# Reviewing an antibody Fv against molybdopterin converting factor subunit 1

The target is subunit 1 of bacterial molybdopterin converting factor: MKIEIRLFATFREGRFKKEVWDLPEGTKVIDVLNRLGIKPEEIAILLVNGLDAEPDRVLKDGDYISLFPPVGGG

Its site combines hydrophobic strand residues (F8, I45, L47, F68) with a loop carrying L51 and the acidic D52 and E54.

The starting Fv is: VH: QVQLVQSGAEVKKPGASVKVSCKASGYNFTSSRINWMRQAPGQGLEWMGWIAPNVGATKYADKFQGRVTFTLDTSISTAYMELSRLRSDDTAVYYCARAIPMDPPGGYYWGQGTLVTVSS VL: DVVMTQSPLSLPVTLGQPASISCRSSQSVDDEEGLTFLHWYLQKPGQSPQLLIYKISNRASGVPDRFSGSGSGTDFTLKISRVEAEDVGVYYCMQESPFTPTFGQGTKLEIK

The predicted pose of the binder on its target:
Amino acid sequence: MKIEIRLFATFREGRFKKEVWDLPEGTKVIDVLNRLGIKPEEIAILLVNGLDAEPDRVLKDGDYISLFPPVGGG
Amino acid sequence: QVQLVQSGAEVKKPGASVKVSCKASGYNFTSSRINWMRQAPGQGLEWMGWIAPNVGATKYADKFQGRVTFTLDTSISTAYMELSRLRSDDTAVYYCARAIPMDPPGGYYWGQGTLVTVSS
Amino acid sequence: DVVMTQSPLSLPVTLGQPASISCRSSQSVDDEEGLTFLHWYLQKPGQSPQLLIYKISNRASGVPDRFSGSGSGTDFTLKISRVEAEDVGVYYCMQESPFTPTFGQGTKLEIK
């Protein structure tokens, strides 16, 4: 299945803005985070298809993940 | 099943502060943001902001910036909203809410609401 | 913050007649990145708001097909083809974005 990964702000540094990965069926959000070297504790906003999502969510073909780090000050 | 249980109604005088609690159960508390909203009698909903329990990051609506503080106690899966320098127009029902982490978008689990009355 | 403006704010309707609610945003609700959405909610008396229409035009589960949503850019409309007694309540449009979601003022629908 194909998953699009969108990184924002400092998550882009040393990585990318947007990539499409070909991943096995049953892959979870946490599996993608592990491959990126990003811990859930580093993420302020985790979205799948623009929606707040949990790291244990199972991904589907065509899903897109958006990751935002803390950007200073609430 | 996901539940958000809020603290009971409060009566406050102008100039005081109020702290509303929201105890979460039925999901991993650190996995999604807690939103705070309010609704004055006969008025519409207002979004006050959110807190991300995983990192403690906050976002406050412009209207409340400087008067509202969100905090957490993750050991008891509880979020807090403190509103200071209360005025009579802060009389409202205050809600915590968590976005449902599944399709379709836009669904929320809501707390039962906490009435805060500000009167002299 | 994006300001959402609804009209009318009060909507008395005869049973079985159509109703229409308008929502305008101060900034475009542009879904180019798939991160900003326009939703409609119904808050029935004594209840929490419930999702009615998501992403402009999609009905939430269990919502009758007499409800429809449309629009783009800054102008959005919720329509009820035939109002029923159970439709009484306050309707909100809401723009959802990653950082700062905002609601319209609400439209109170009543049976006259």

Binder residues are marked HC (heavy chain) or LC (light chain), and unmarked residues are the target's. Numbering is sequential along each chain. Every structure and binding outcome here is computed rather than measured.

## Round 1: LC L35I, LC F99Y

Against the starting design, the predicted outcome for these replacements is a wash. LC Y99 keeps the aromatic packing on I45 and F68, reaches V71 and hydrogen-bonds to the P69 backbone, while LC I35 loses leucine's glancing contacts. The added contacts bring no net benefit, so the start remains the current lead.

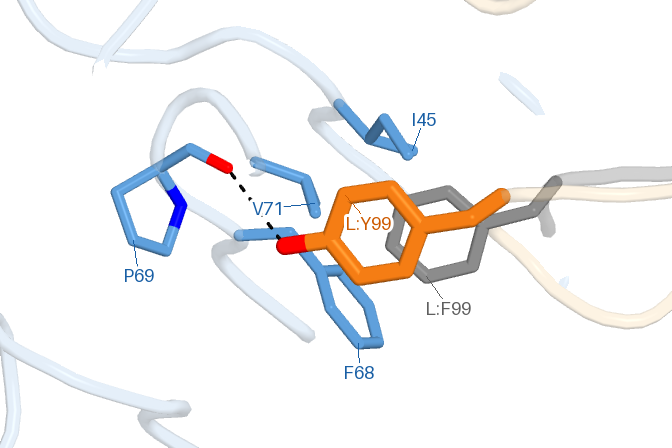
LC F99Y beside I45, F68, P69 and V71, with the old side chain gray, the new orange and target residues blue. In every panel, a dashed line is a polar contact in that particular model; the discussion ignores those that don't recur across predictions.

## Round 2: HC M102E, LC E96H

This pair compromises predicted affinity. Both original residues brush L51, and HC M102 also grazes R57. More polar side chains may suit that leucine poorly, but the variant has no reliable pose to confirm it.

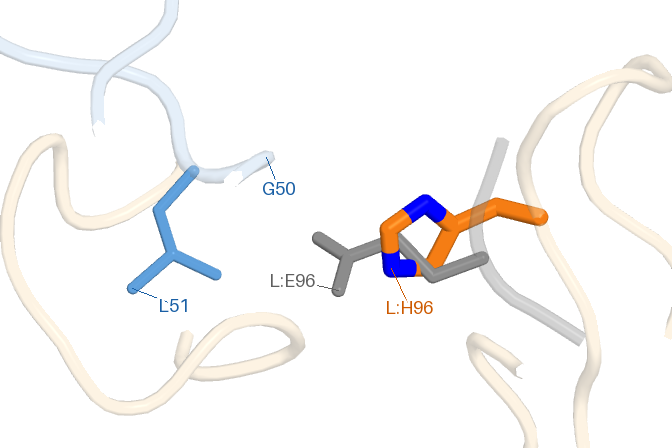
LC E96H near G50 and L51, overlaid on the earlier pose.

## Round 3: LC E96M, LC P98W, LC F99V

The computed verdict on this trio is reduced binding. In the current lead, LC P98 and LC F99 together cover I45, L47 and F68. The variant cannot be placed confidently; tryptophan may crowd this patch while valine underfills it.

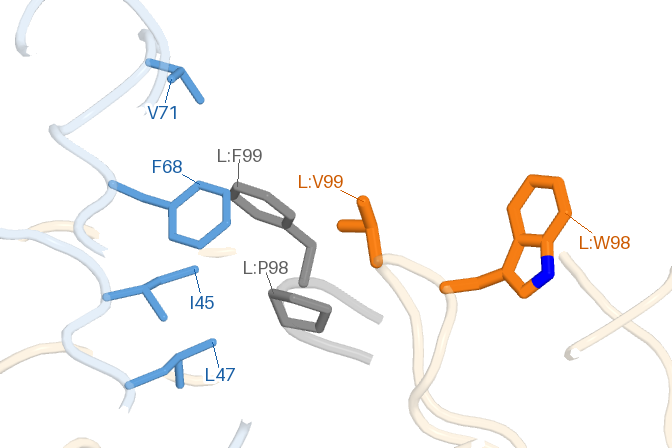
LC P98W and LC F99V near I45, L47 and F68, overlaid on the earlier pose.

## Round 4: HC N54R, HC G106N, LC L35F

This variant is a stronger predicted binder and becomes the current lead. HC R54 keeps asparagine's hydrogen bond to the I43 backbone and trades the one to P40 for packing, plausibly helped by its longer aliphatic stem. Neither HC N106 nor LC F35 holds a steady contact. Elsewhere, HC R33 gains a backbone hydrogen bond to D52 and HC I100 meets L51, while HC R98 loses its E54 salt bridge. No replacement can be credited alone.

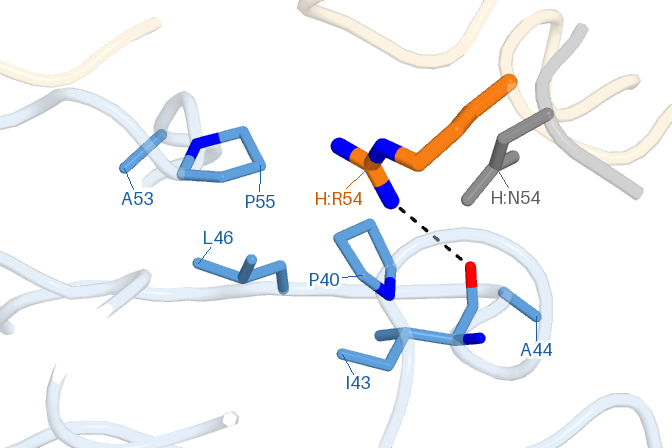
HC N54R beside P40, I43 and L46.

## Round 5: LC E33I, LC G34D, LC P101A

The modelled outcome is a gain, and all these replacements carry forward. LC E33 and LC G34 only graze F8, the latter also F68, and none of the new residues engages the target steadily. LC F99 regains packing on I45, but the contacts otherwise leave the gain unexplained.

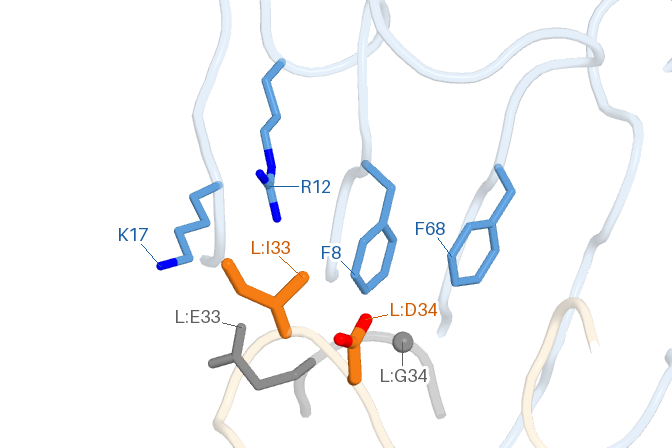
LC E33I and LC G34D near F8, R12 and F68.

## Round 6: HC V55I, LC Y54L, LC P98G

This combination severely compromises predicted affinity. In the current lead, HC V55 nestles among E41, I43, A44 and P70, LC Y54 lies against L51, and LC P98 meets F68. Disturbing these separate patches together may be why no dependable pose emerges.

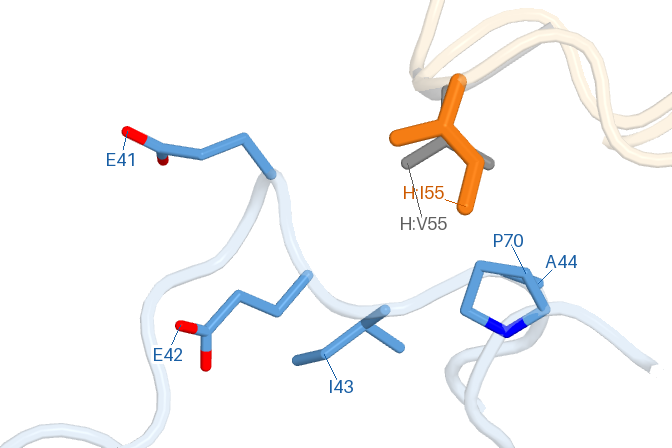
HC V55I beside E41, I43, A44 and P70.

## Round 7: HC R33K, HC R54S, HC D103N

The computed verdict is greatly reduced binding. The replacements alter the salt bridges from HC R33 to D52 and HC D103 to R57, along with HC R54's packing on P40 and L46. The new pose is uncertain, but lysine lacks arginine's broad hydrogen-bonding head, serine lacks reach, and asparagine lacks charge.

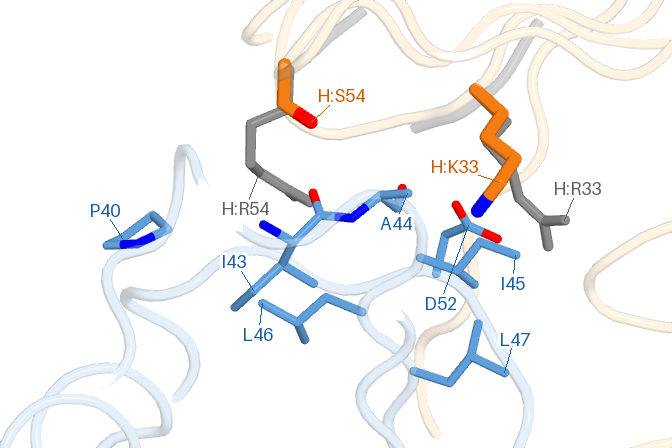
HC R54S and HC R33K near P40, I45 and D52, overlaid on the earlier pose.

## Round 8: LC F35Q, LC F37L

This variant is predicted to bind more strongly and becomes the current lead. LC F35, by now resting on F8, S66 and F68, gives way to a glutamine that lies against Y64 and hydrogen-bonds to it. An amide plausibly suits tyrosine's polar edge, though LC L37, which keeps the G50 contact with less bulk, may also contribute.

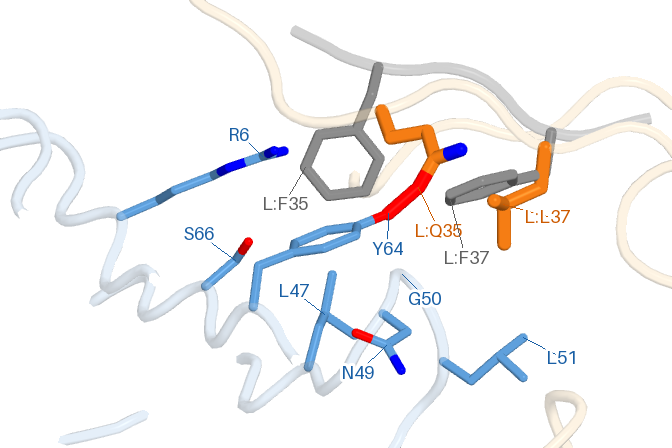
LC F35Q and LC F37L near G50, Y64 and S66.

## Round 9: HC P101L, LC I33E, LC Q35M

The predicted outcome for this set is a loss. LC E33 forms a salt bridge with R12, but LC M35 gives up Y64 and HC L101 finds no steady partner. The pose shifts and HC M102 leaves V48, N49 and L51, losses that may outweigh the new charge pair.

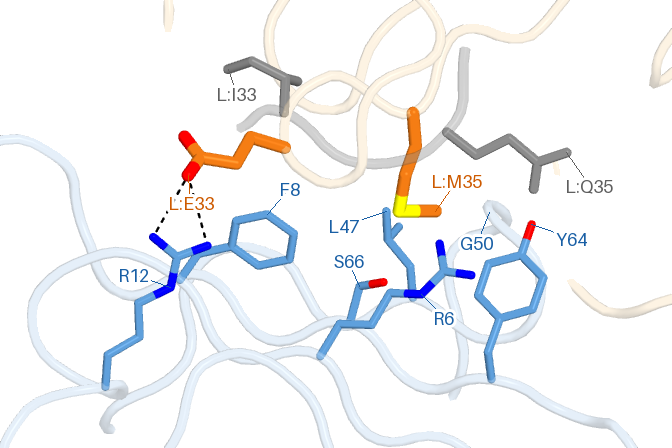
LC Q35M and LC I33E near F8, R12 and Y64.

## Round 10: HC S31L, LC Q35E, LC L37F

These replacements sharply compromise modelled affinity. LC E35 exchanges Y64 for an R6 salt bridge, an S66 hydrogen bond and packing on F8 and F68. HC L31 and LC F37 retain E54 and G50, respectively, while HC M102 loses N49. The contacts look favorable, but LC D34 already pairs with R6 in the current lead, so the neighboring acids may compete.

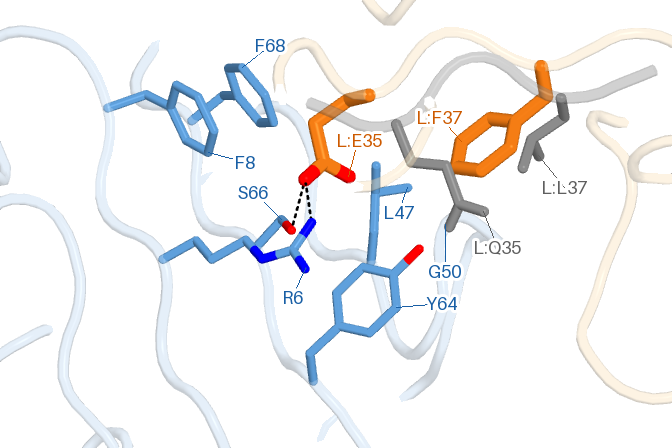
LC Q35E and LC L37F near R6, G50, Y64 and S66.

## Round 11: HC S32Q, HC M102Q, LC L37M

The verdict is much weaker predicted binding. HC M102 lies across V48, N49, L51 and R57 and hydrogen-bonds backbone to backbone with D52. Glutamine keeps none of this, perhaps being too polar. HC I100 and LC Y54 also leave L51, and LC M37 only skims G50. New contacts, including HC Q32's with A53 and E54, do not compensate.

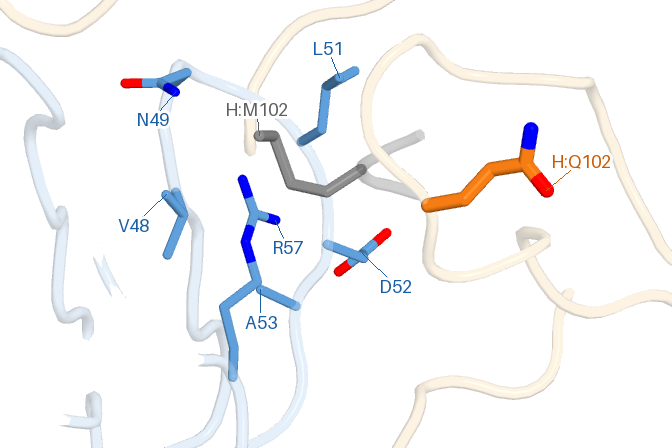
HC M102Q beside V48, N49, L51 and R57.

## Round 12: HC R33H, HC W50I, HC A99R

Set against the current lead, this variant is a far weaker predicted binder. HC H33 still hydrogen-bonds to D52, but the salt bridge passes to HC R99. HC I50 loses tryptophan's contact with I45. Relocating the charge apparently cannot make up for the original geometry and aromatic cover.

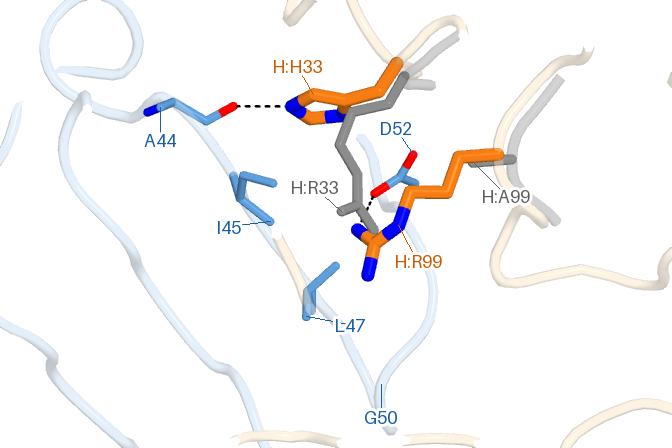
HC R33H and HC A99R beside A44, I45 and D52.

## Round 13: HC N28T, HC R33Y

The computed outcome for this pair is a large loss. No trustworthy pose results. HC N28 only brushes E54, so the likelier cause is removing HC R33, whose salt bridge to D52 tyrosine cannot reproduce.

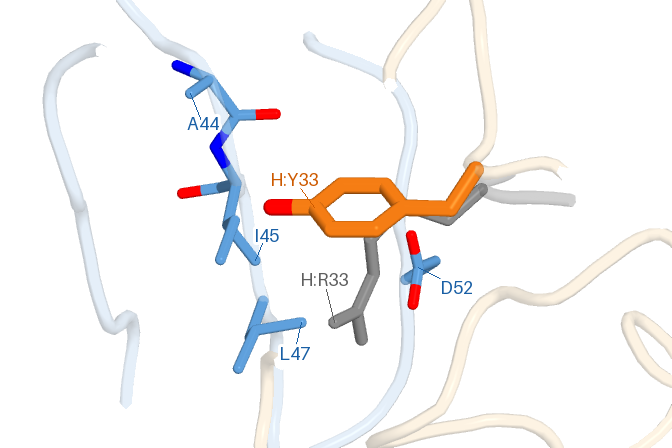
HC R33Y near I45 and D52, overlaid on the earlier pose.

## Round 14: HC V55T, LC E32D, LC T36I

This trio lowers expected affinity. The more polar HC T55 moves from I43 and A44 to P70. LC D32 loses the R12 salt bridge, probably because aspartate is shorter, and LC position 36 stays out of steady contact. HC M102 also loses its backbone bond with D52.

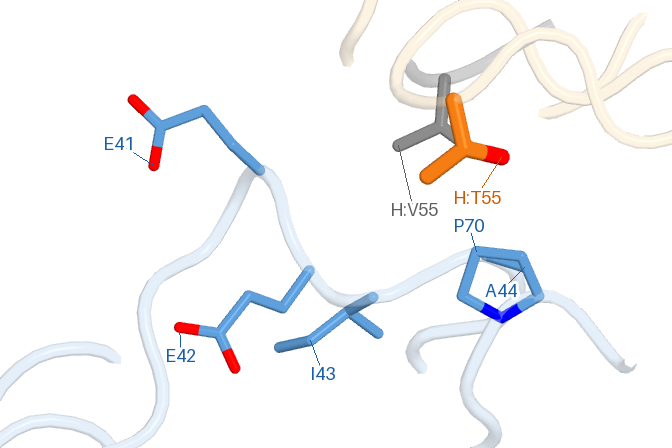
HC V55T beside I43, A44 and P70.

## Round 15: HC R54N, LC E32D, LC L37F

The modelled verdict is reduced binding. HC N54 keeps little of arginine's P40 packing, HC V55 leaves I43, and LC D32 again misses R12. LC F37 still meets G50, so the shortened side chains are the more evident suspects.

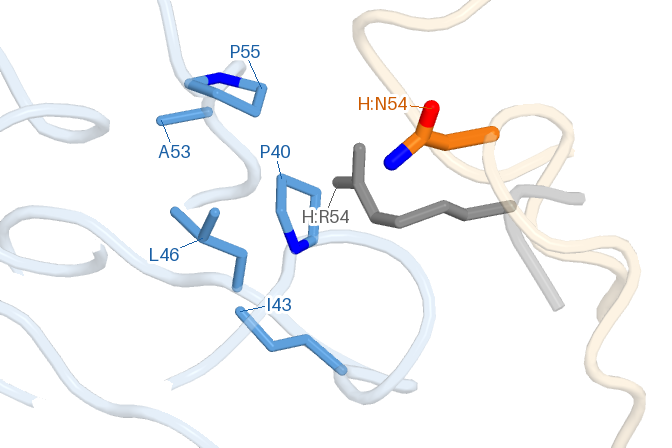
HC R54N beside P40 and I43.

## Round 16: HC R33L, HC M102I, LC D34I

This variant is predicted to bind far more weakly than the current lead. HC L33 keeps I45 but loses D52, and LC I34 keeps only F8, surrendering aspartate's R6 salt bridge and S66 hydrogen bond. The pose shifts, taking HC I102 to F8, L47 and F68. The lost polar pairs may be what holds the binder in register.

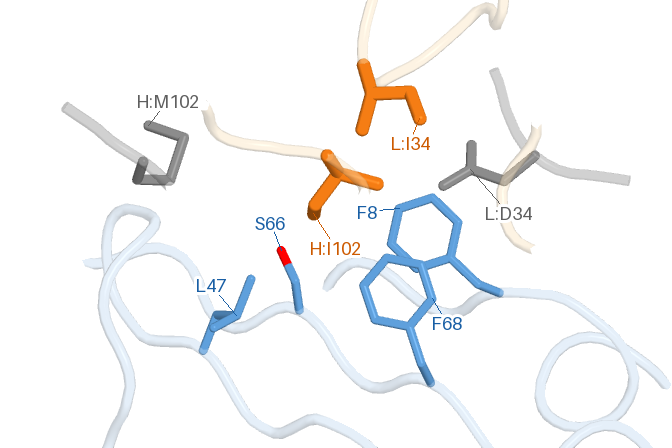
HC M102I and LC D34I near F8, L47 and F68, with the old binder overlaid on the new pose.

## Round 17: HC V55T, HC A99L, LC Q35F

The predicted outcome here is a heavy loss. LC F35 abandons Y64 for L47, G50 and F68, HC T55 slides toward E42 and P70, and HC L99 makes no lasting contact. HC M102 loses V48, N49 and R57, again suggesting that its seating matters.

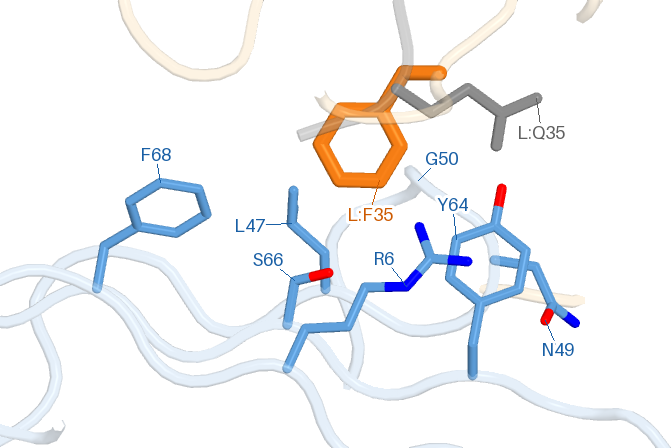
LC Q35F beside L47, G50, Y64 and F68.

## Round 18: HC S31I, HC P101F

This pair greatly compromises computed affinity. HC I31 adds P55 to the E54 contact, and HC F101 presses on L51, which proline only grazes. However, HC I100 loses L51, HC V55 loses I43, and HC R33 loses its backbone bond to D52. The added bulk may displace more useful contacts.

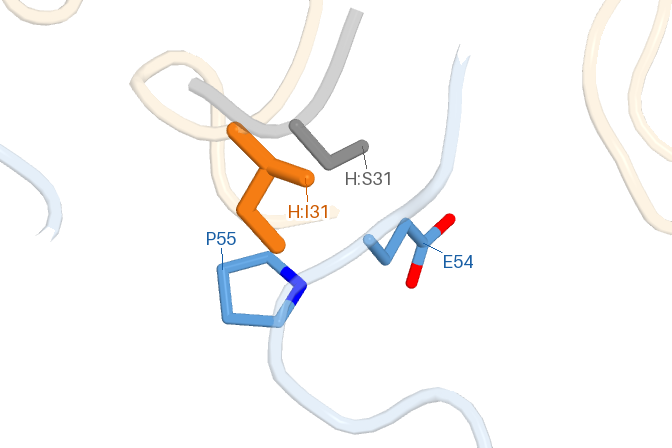
HC S31I beside E54 and P55, with the old binder overlaid on the new pose.

## The resulting design

The round 8 design is best overall, with far better predicted binding than the start. It carries HC N54R, HC G106N, LC E33I, LC G34D, LC L35Q, LC F37L and LC P101A, and its interface is modelled with confidence.

Its sequence is: VH: QVQLVQSGAEVKKPGASVKVSCKASGYNFTSSRINWMRQAPGQGLEWMGWIAPRVGATKYADKFQGRVTFTLDTSISTAYMELSRLRSDDTAVYYCARAIPMDPPNGYYWGQGTLVTVSS VL: DVVMTQSPLSLPVTLGQPASISCRSSQSVDDEIDQTLLHWYLQKPGQSPQLLIYKISNRASGVPDRFSGSGSGTDFTLKISRVEAEDVGVYYCMQESPFTATFGQGTKLEIK

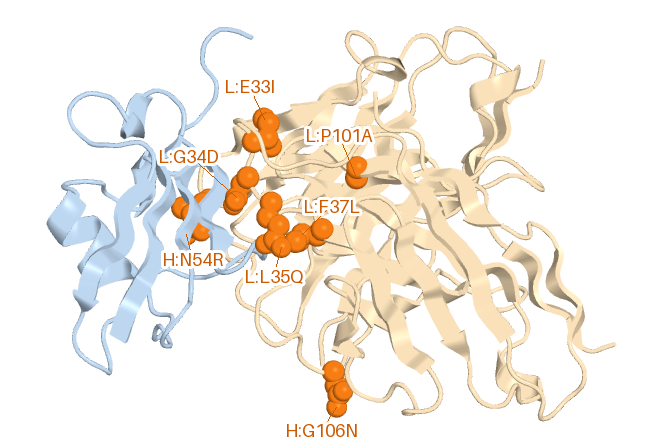
The final complex, with the target pale blue, the binder pale orange and side chains changed from the start as orange spheres.

## What this target wants

Because replacements come in groups, preferences at single positions are inferences. On the heavy chain, the predictions favor arginine at HC 33 against D52 and I45, and a flexible, hydrophobic methionine at HC 102 across V48, N49 and L51. Support comes from aromatic HC W50 on I45, long HC R54 on P40, compact HC V55 on I43 and A44, and acidic HC D103 opposite R57.

On the light chain, they favor glutamate at LC 32 to reach R12, aspartate at LC 34 for R6, and neutral glutamine at LC 35 for Y64. LC L37 covers G50, while LC P98 and LC F99 supply nonpolar packing on F68.

The predictions argue against replacing HC R33 or HC M102, shortening LC E32, making HC 55 polar, or enlarging HC 31, HC 99 or HC 101. New contacts elsewhere repeatedly fail to offset a loosened hold on the target's L51–D52 loop.